Substitutions in an antibody Fv against a four helix bundle protein

The binder covers a largely helical surface of a four helix bundle protein from Bythopirellula goksoeyrii, where stretches near the two ends of the chain lie together and present a mix of charged, polar and aliphatic side chains. The binder is an antibody Fv, and residues are numbered sequentially along each chain shown. All structures and outcomes below are computed by a structure prediction model, so real binding may differ.

Target sequence: MFTFEKLDVWTKSIELTDVIYQVIENLPHDEMYGLSSHLYEAVVSIPTNIAVGCERVTNNDFAHFVSVAYGSLMKTISLLEVVRRRDLVSLTTFATVYALCEELARMLSDLSSSLEKRSKSIPPKISTPNTSLC

Starting design: VH: EVQLLESGGGLVQPGGSLRLSCAASGFTFSTSFMSWVRQAPGKGLEWVSAILSFGGSTYYADSVKGRFTISRDNSKNTLYLQMNSLRAEDTAVYYCARHKFPVLDALALWGRGTLVTVSS VL: QSVLTQPPSVSAAPGQKVTISCSGSSSNIGRYDVSWYQQLPGTAPKLLIYDNNKRPSGIPDRFSGSKSGTSATLGITGLQTGDEADYYCGTAGSNPFSYVFGGGTKLTVL

A model of the two together, with the target as the first chain:
């Protein structure tokens, strides 16, 4: 089991991708072109950037990838609003996905704040490398 | 062919614990959103808990928060409900149910149920 | 007290039509889609209607659903004795991660 697989934020991001894939599969075929492609790309970018960042040596490097993941989440939310305004999802579907996005946004923000605090700390001289967290 | 099969019910004293299992077959369990729903004898349906496809997101009715834990093992196609600090009002038939994708609002597939009796 | 209010019972003769109401609030039915479930005596519930008015595969078109404001209605036409069951409405609760059911309606076919 890789270290990033133990992060709750990564698990939550994977669950969001499962939901988004199912939303896209239920869209009318002729509504799927650029919108579907952009939605797939945005949502998949979230867990992939968390995973890559988790393997970085420094907390600053990890925080950068968390920031990219957060940006991809914002893109996902924006694309979901486009889907909603075209009446392509039910009220409950949109509300559920939006709430998952809000939870993930809070988790990414908390992680970003935690990494910023850790990057300003002087690590102990004899501690194991910080890669054990990620 | 598609089915959910609950097990692990029985008689238990107040304050006791019990673990329910739900075996899934005939569909892709690992991407399914799942719930437990209970029904006290002669009463209506009450939603208990839900879990998302990977098991990182779990949700509970207020009546069971802190006492019950929902979990899943996708490698075994099995859903679980760990029930601790059981009370008489937890006496019910417990159903395992699969949500209709993509959301948590409709329960499309139901198991047969398993009876939990909490009595002194 | 159930968050969603249904009549405790309804009855009608074979071949007739019946409706079952489900009354909620702006925080549930007014915000989310409604589903309906049939529970035949001694069996597990079965999904009849989802997304307010859609039928799963295998559900005959004599079952219909509608929603208006904070209320939903299940309609059953051409009643058969096999329709004698308990019927529940359901929807997301105060947030989309919780679920609530109506108190249930017993349908008797006379």
């Amino acid at each position: 089991m890789f270290t990033f697989e133990k992060l709750d934020v990564w698990t939550k991001s994977i669950e969001l991708t499962d939901v988004i894939y199912q939303v896209i599969e239920n869209l009318p075929h002729d509504e799927m072109y650029g919108l579907s492609s952009h939605l797939y790309e945005a949502v998949v970018s979230i867990p992939t950037n968390i995973a890559v960042g988790c393997e970085r040596v420094t907390n600053n490097d990890f925080a950068h990838f968390v920031s990219v993941a957060y940006g991809s989440l914002m893109k996902t939310i924006s694309l979901l609003e486009v889907v909603r305004r075209r009446d392509l999802v039910s009220l409950t579907t949109f509300a559920t996905v939006y709430a998952l996005c809000e939870e993930l946004a809070r988790m990414l923000s908390d992680l970003s704040s935690s990494l910023e605090k850790r990057s300003k700390s002087i690590p102990p001289k004899i501690s194991t490398p910080n890669t054990s967290l990620c | 062919e598609v089915q959910l099969l609950e097990s692990g019910g029985g008689l238990v004293q107040p304050g006791g614990s019990l673990r329910l299992s739900c075996a899934a077959s005939g569909f892709t369990f690992s991407t399914s959103f799942m719930s437990w729903v209970r029904q006290a004898p002669g009463k209506g349906l009450e939603w208990v808990s839900a879990i998302l496809s990977f098991g990182g997101s779990t949700y509970y009715a207020d009546s069971v928060k802190g006492r019950f834990t929902i979990s899943r093992d996708n490698s075994k196609n099995t859903l679980y409900l760990q029930m601790n600090s059981l009370r008489a009002e937890d006496t019910a038939v417990y159903y395992c149910a699969r949500h209709k994708f993509p959301v948590l609002d409709a329960l499309a597939l139901w198991g047969r149920g398993t009876l939990v009796t909490v009595s002194s | 007290q159930s968050v969603l209010t249904q009549p405790p019972s309804v009855s009608a003769a074979p071949g007739q039509k019946v409706t079952i109401s489900c009354s909620g609030s702006s925080s549930n039915i007014g915000r989310y889609d409604v589903s309906w479930y049939q529970q035949l005596p001694g069996t597990a519930p079965k999904l009849l209607i989802y997304d307010n008015n859609k039928r799963p595969s295998g559900i005959p078109d004599r079952f219909s659903g509608s929603k208006s404001g904070t209320s939903a209605t299940l309609g059953i036409t051409g009643l058969q004795t096999g329709d004698e069951a308990d019927y529940y409405c359901g929807t997301a609760g105060s947030n989309p991660f919780s679920y609530v059911f109506g108190g249930g309606t017993k349908l008797t076919v006379l």

At the start, the heavy chain's CDR-H2 lies around target Glu15, while CDR-H3 reaches from target Gln22 across to Thr92, Thr93 and Thr96. The light chain meets the target between Ser90 and Glu103. Each trial makes one substitution in the current lead, initially the starting design, and is judged against that lead.

1. With light Pro96→Trp in CDR-L3, predicted binding goes down sharply. The proline rests against target Ala95, Thr96 and Ala99, whereas the tryptophan variant cannot be placed on the target reliably. The large indole may not fit this close approach to the helix, and the loop also loses proline's rigidity. The proline stays.

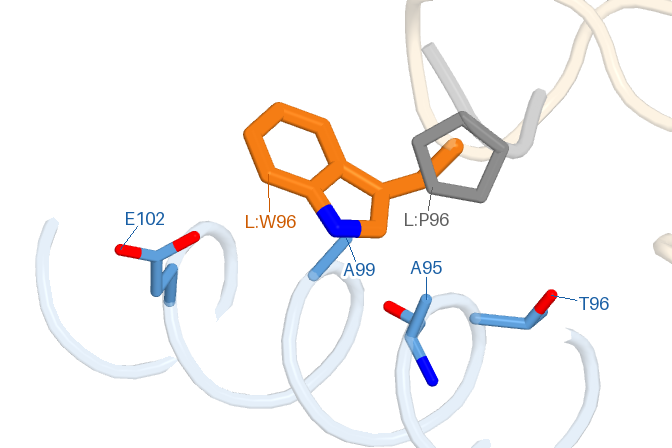
Light Pro96→Trp, with the variant laid onto the earlier pose near target Ala95, Thr96, Ala99 and Glu102, shows the old side chain in gray, the new one in orange and target residues in blue. Each close-up shows one of several predicted models, with close polar atoms joined by dashes; only those that persist from model to model count as bonds in the text.

2. The light Tyr32→Trp substitution in CDR-L1 compromises predicted affinity for the target. Both rings lie against target Ala95, so the larger one finds no new partner. The contacts do not explain the decline, and the tyrosine is retained.

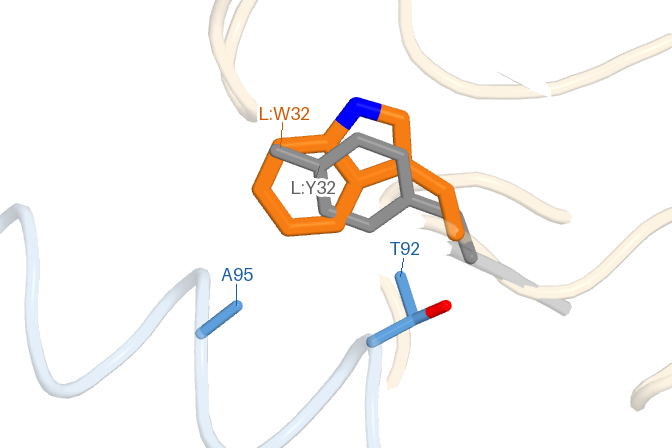
Light Tyr32→Trp is shown beside target Thr92 and Ala95.

3. Heavy Gly55→Tyr in CDR-H2 is predicted to be a neutral change. The glycine's backbone hydrogen bond to target Glu15 gives way to side-chain contact with target Thr11 and Ile14. Neighbouring heavy Phe54 loses its own backbone bond to Glu15 and its contact with target Trp10 and Thr11. Gains and losses appear to cancel, and the substitution is not adopted.

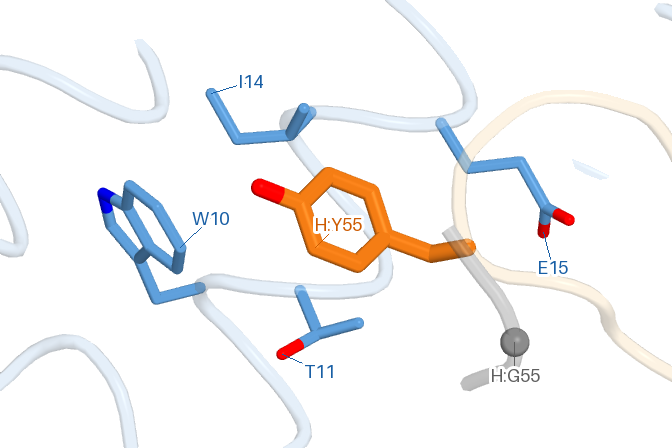
Heavy Gly55→Tyr is shown with target Trp10, Thr11, Ile14 and Glu15.

4. Heavy Thr31→Arg in CDR-H1 leaves the modelled hold on the target about as it was. The arginine keeps the backbone hydrogen bond to target Gln22, leans against that residue and adds a salt bridge to target Glu25. However, heavy Phe54 and Gly55 lose their backbone bonds to target Glu15, which may offset the new charge pair. The current lead is unchanged.

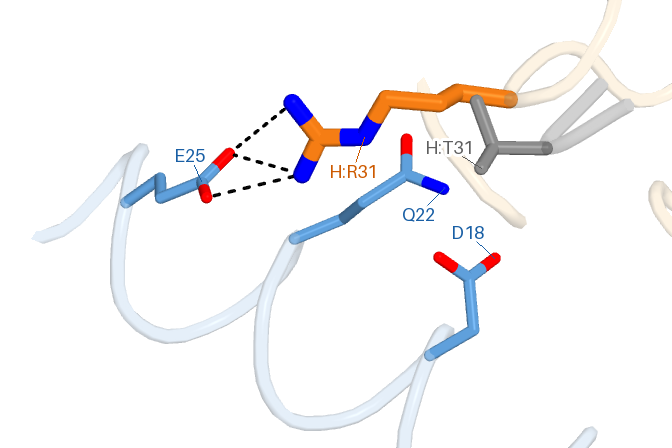
Heavy Thr31→Arg is shown with target Asp18, Gln22 and Glu25.

5. For light Pro96→Met, predicted affinity worsens. The methionine still touches target Ala95 and Ala99 but misses Thr96, which the proline reaches. Together with the tryptophan result, this suggests that a compact, rigid residue suits the position better than a longer one. The proline again stays.

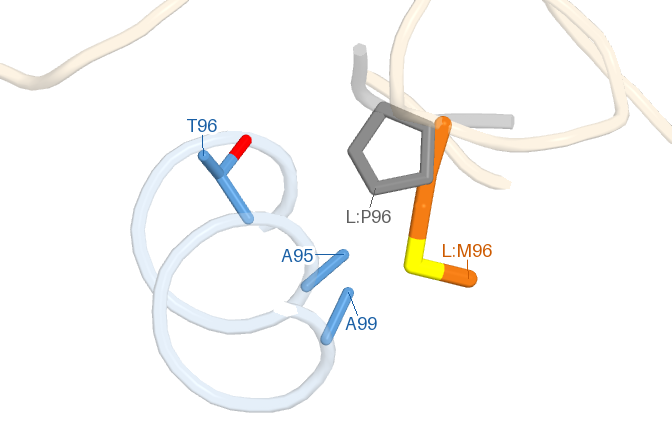
Light Pro96→Met is shown against target Ala95, Thr96 and Ala99.

6. With heavy Pro102→Ile in CDR-H3, predicted binding goes up. The proline contacts target Gln22 and Thr93; the isoleucine keeps Thr93 and trades Gln22 for target Val19 and Thr96. Its branched hydrocarbon probably fits well among the methyl groups of these residues, bridging the two helical stretches. Although heavy Phe101 and Val103 loosen their contacts with target Gln22 and Thr96, respectively, this variant becomes the current lead.

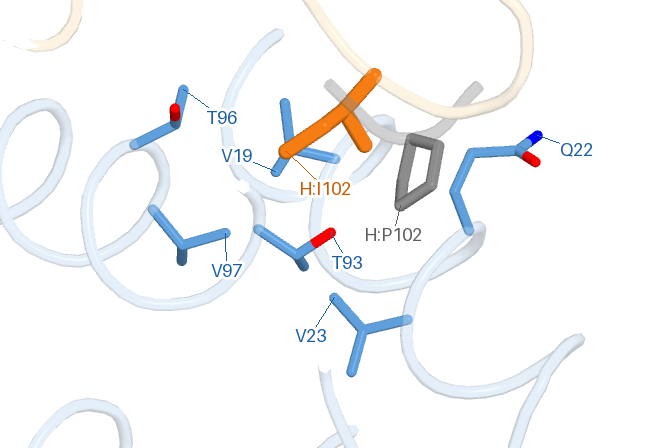
Heavy Pro102→Ile is shown among target Val19, Gln22, Val23, Thr93, Thr96 and Val97.

7. The heavy Val103→Asn substitution in CDR-H3 is expected to weaken affinity. In the current lead the valine only grazes target Thr96. The asparagine forms a hydrogen bond to target Thr93, but heavy Ile102 loses contact with Thr96. The polar bond seemingly fails to compensate for disturbing that neighbour, and the valine is kept.

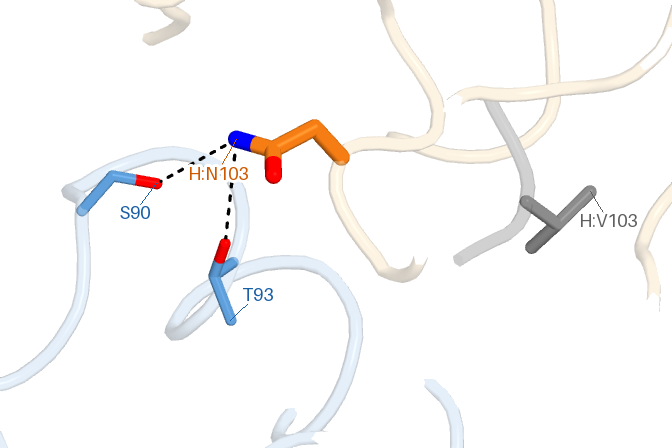
Heavy Val103→Asn is shown near target Ser90 and Thr93, with the old binder laid onto the new pose.

8. Heavy Gly55→Leu is a major predicted setback. The binder shifts: the leucine lies against target Thr17 and Asp18, and its backbone bonds to Asp18 in place of Glu15. Heavy Gly56 and Ser57 also gain backbone bonds to Asp18, while heavy Leu52 leaves Glu15 and heavy Phe33 leaves target Val19. Since tyrosine was tolerated here in the starting design, bulk alone is an unlikely cause; the displaced loop is a more plausible one. The glycine remains.

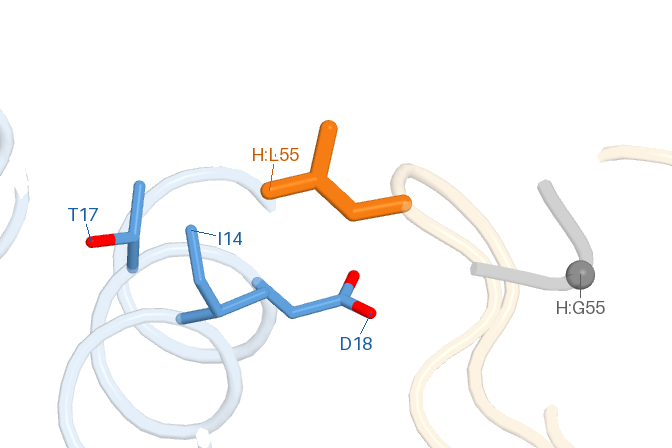
Heavy Gly55→Leu is shown near target Ile14, Thr17 and Asp18, with the old binder laid onto the new pose.

9. Heavy Phe33→Tyr in CDR-H1 leaves the predicted grip essentially unchanged. The phenylalanine touches target Asp18 and Val19. The tyrosine keeps Val19, gives up Asp18 and hydrogen bonds to target Gln22. The added hydroxyl is thus accommodated without evident benefit, and it is not carried forward.

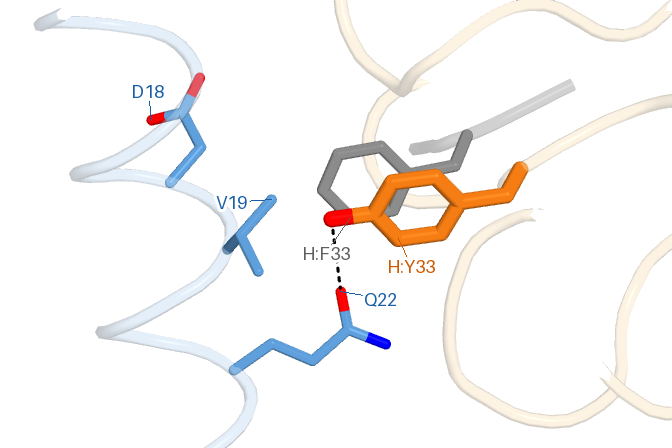
Heavy Phe33→Tyr is shown with target Asp18, Val19 and Gln22.

10. For heavy Leu104→Trp in CDR-H3, computed affinity declines. The leucine only brushes target Thr92, whereas the tryptophan settles against target Thr96. Heavy Tyr59 gains a hydrogen bond to target Lys12, but heavy Phe101 loses target Asn26. The indole may reach the surface at the cost of rearranging its loop, so the leucine stays.

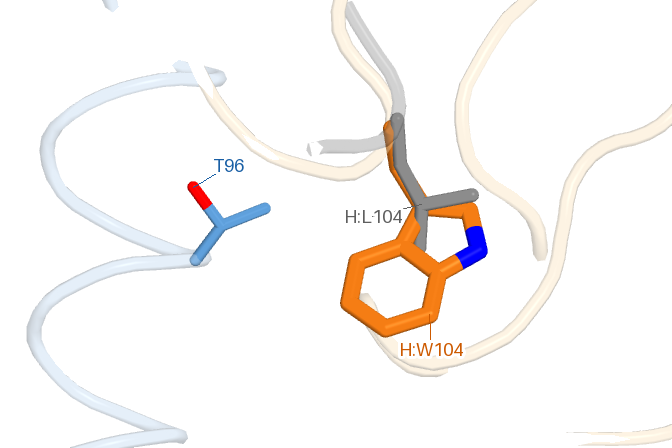
Heavy Leu104→Trp is shown beside target Thr96.

11. With heavy Leu52→Lys in CDR-H2, predicted binding falls steeply. The leucine lies against target Glu15 and Leu100, and the lysine variant yields no dependable bound arrangement. Although a lysine might seem a natural partner for Glu15, the position probably calls for nonpolar packing, where a partly buried charge is costly. The leucine is retained.

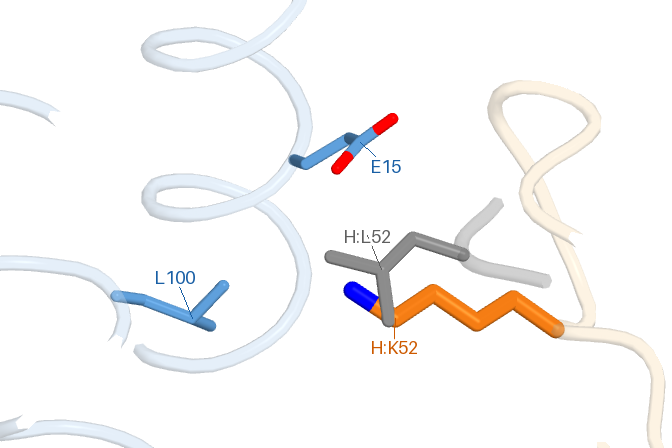
Heavy Leu52→Lys is shown with target Glu15 and Leu100.

12. The heavy Ser57→Phe substitution in CDR-H2 boosts predicted affinity. The serine's side-chain hydrogen bonds to target Lys12 and Glu15 disappear, but the backbone bond to Glu15 survives. The ring contacts both residues and extends to target Leu100 and Glu103, probably covering the leucine and the hydrocarbon stems of the charged side chains. Heavy Ser53 also gains a backbone bond to Glu15, and heavy Tyr59 reaches Leu100. This variant becomes the current lead.

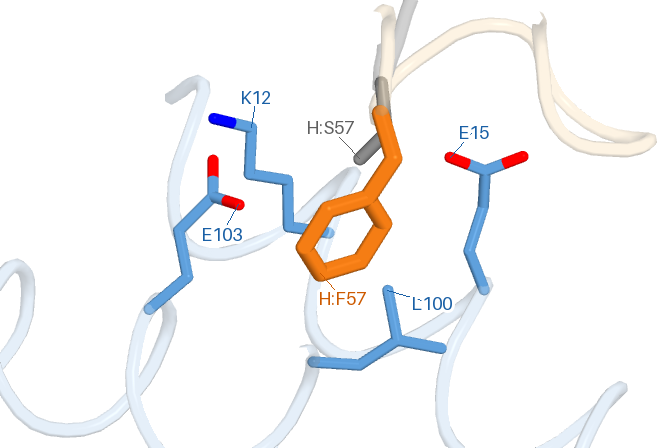
Heavy Ser57→Phe is shown among target Lys12, Glu15, Leu100 and Glu103.

13. Heavy Val103→Thr amounts to a large predicted setback. Where the valine skims target Thr96, the threonine contacts target Thr92 and Thr93. Heavy Ile102 gains target Gln22 and Val23, while heavy Phe101 loses Val23 and a backbone bond to Gln22. As with asparagine, a polar group here appears to unsettle CDR-H3, though the contacts hardly explain so large a loss. The valine stays.

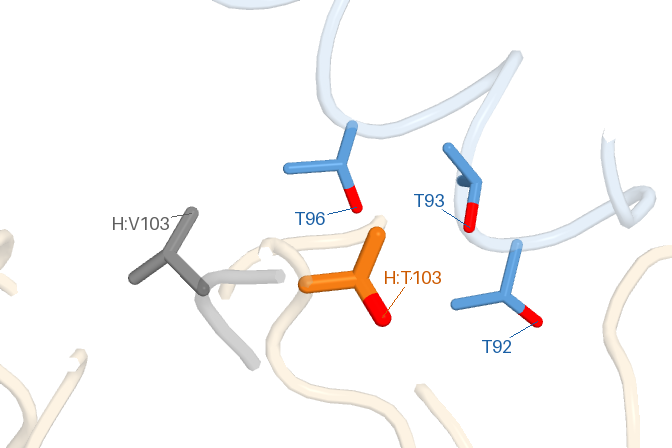
Heavy Val103→Thr is shown with target Thr92, Thr93 and Thr96.

14. Heavy Ser32→Ile in CDR-H1 leaves the modelled hold far looser. Neither residue touches the target consistently, yet heavy Phe54 moves from target Thr11 and Ile14 toward Asp18, and heavy Phe57 loses its backbone bond to target Glu15. The effect is presumably indirect, with the bulkier side chain disturbing nearby CDR-H2. The serine is kept.

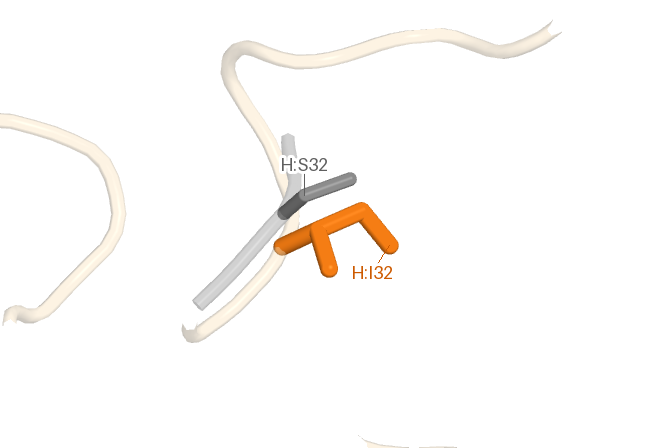
Heavy Ser32→Ile is shown with no target residue close enough to be drawn.

15. For heavy Phe54→Leu in CDR-H2, predicted affinity improves. The leucine preserves the ring's contacts with target Thr11, Ile14 and Glu15, including the backbone bond to Glu15. Heavy Ser53 gains a hydrogen bond to target Asp18, which heavy Phe33 now also touches, although heavy Tyr59 loses its bond to target Glu103 and heavy Phe101 leaves target Gln22. The smaller side chain may let the loop seat better. This variant becomes the current lead.

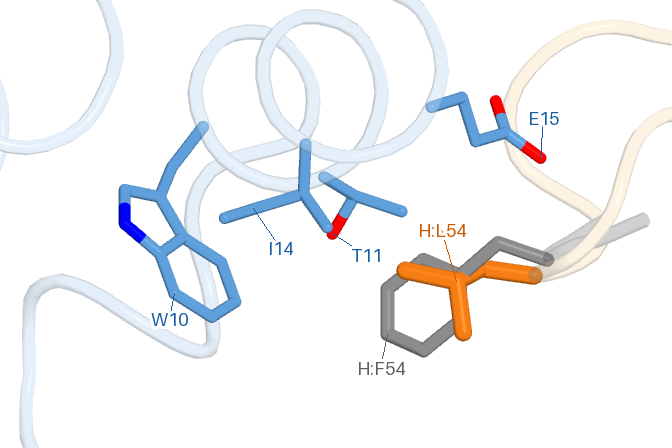
Heavy Phe54→Leu is shown with target Trp10, Thr11, Ile14 and Glu15.

16. With heavy Phe33→Trp, predicted binding drops substantially. The indole keeps target Val19 but exchanges Asp18 for Thr96. Elsewhere, heavy Leu54 loses target Thr11, and light Asp33 loses both its contact with target Leu91 and its bond to that residue's backbone. Given that tyrosine was tolerated, the wider double ring probably exceeds the available space. The phenylalanine remains.

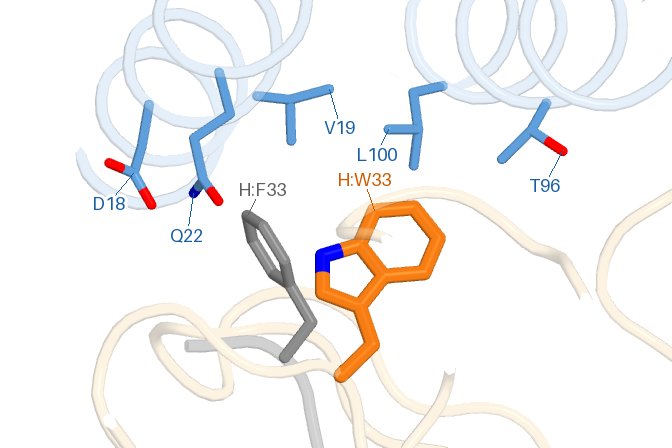
Heavy Phe33→Trp is shown among target Asp18, Val19, Gln22, Thr96 and Leu100.

17. The heavy Leu54→Ala substitution reduces predicted affinity. The alanine keeps the contact and backbone bond with target Glu15 but no longer reaches target Thr11 or Ile14, and heavy Ile102 loses target Thr93. With phenylalanine also less favourable than leucine, the site appears to prefer a medium-sized nonpolar side chain. The leucine is retained.

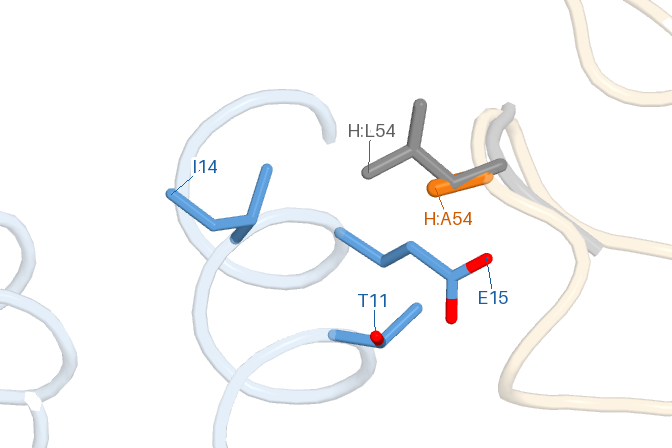
Heavy Leu54→Ala is shown with target Thr11, Ile14 and Glu15.

The best design overall is the one from trial 15, carrying heavy Pro102→Ile, Ser57→Phe and Phe54→Leu. It is predicted to bind far better than the starting design, and its interface is modelled with confidence.

Final design: VH: EVQLLESGGGLVQPGGSLRLSCAASGFTFSTSFMSWVRQAPGKGLEWVSAILSLGGFTYYADSVKGRFTISRDNSKNTLYLQMNSLRAEDTAVYYCARHKFIVLDALALWGRGTLVTVSS VL: QSVLTQPPSVSAAPGQKVTISCSGSSSNIGRYDVSWYQQLPGTAPKLLIYDNNKRPSGIPDRFSGSKSGTSATLGITGLQTGDEADYYCGTAGSNPFSYVFGGGTKLTVL

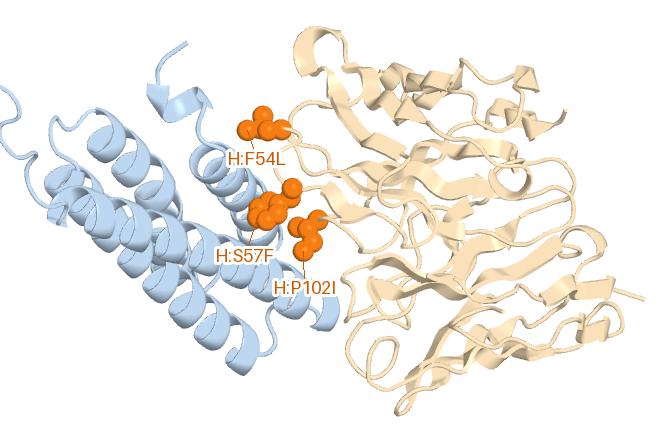
The whole final complex is shown with the target in pale blue, the binder in pale orange and the side chains that differ from the start as orange spheres.

On this target, the predictions favor a CDR-H2 whose backbone hydrogen bonds to target Glu15 from heavy positions 53 through 57, with well-fitted nonpolar side chains around it. These are leucine at heavy 52 against target Glu15 and Leu100, leucine at heavy 54 against target Thr11 and Ile14, and an aromatic ring at heavy 57 between target Lys12, Leu100 and Glu103. They also favor a branched aliphatic residue at heavy 102, joining target Val19 to Thr93 and Thr96, and a single aromatic ring at heavy 33 over Val19. On the light chain, Tyr32 and Pro96 are preferred to the replacements tried. Light Asp33, bonded to target Ser90, Leu91 and Thr92, and light Phe97, against target Thr96 and Ala99, also carry the modelled interface, although neither is varied.

The predictions disfavor tryptophan at heavy 33 and 104 or light 32 and 96, lysine at heavy 52, polar side chains at heavy 103, isoleucine at heavy 32, alanine at heavy 54 and leucine at heavy 55. An added salt bridge or hydrogen bond at heavy 31 or 33 brings no expected gain. What they favor most is nonpolar contact of the appropriate size that leaves CDR-H2 seated on target Glu15.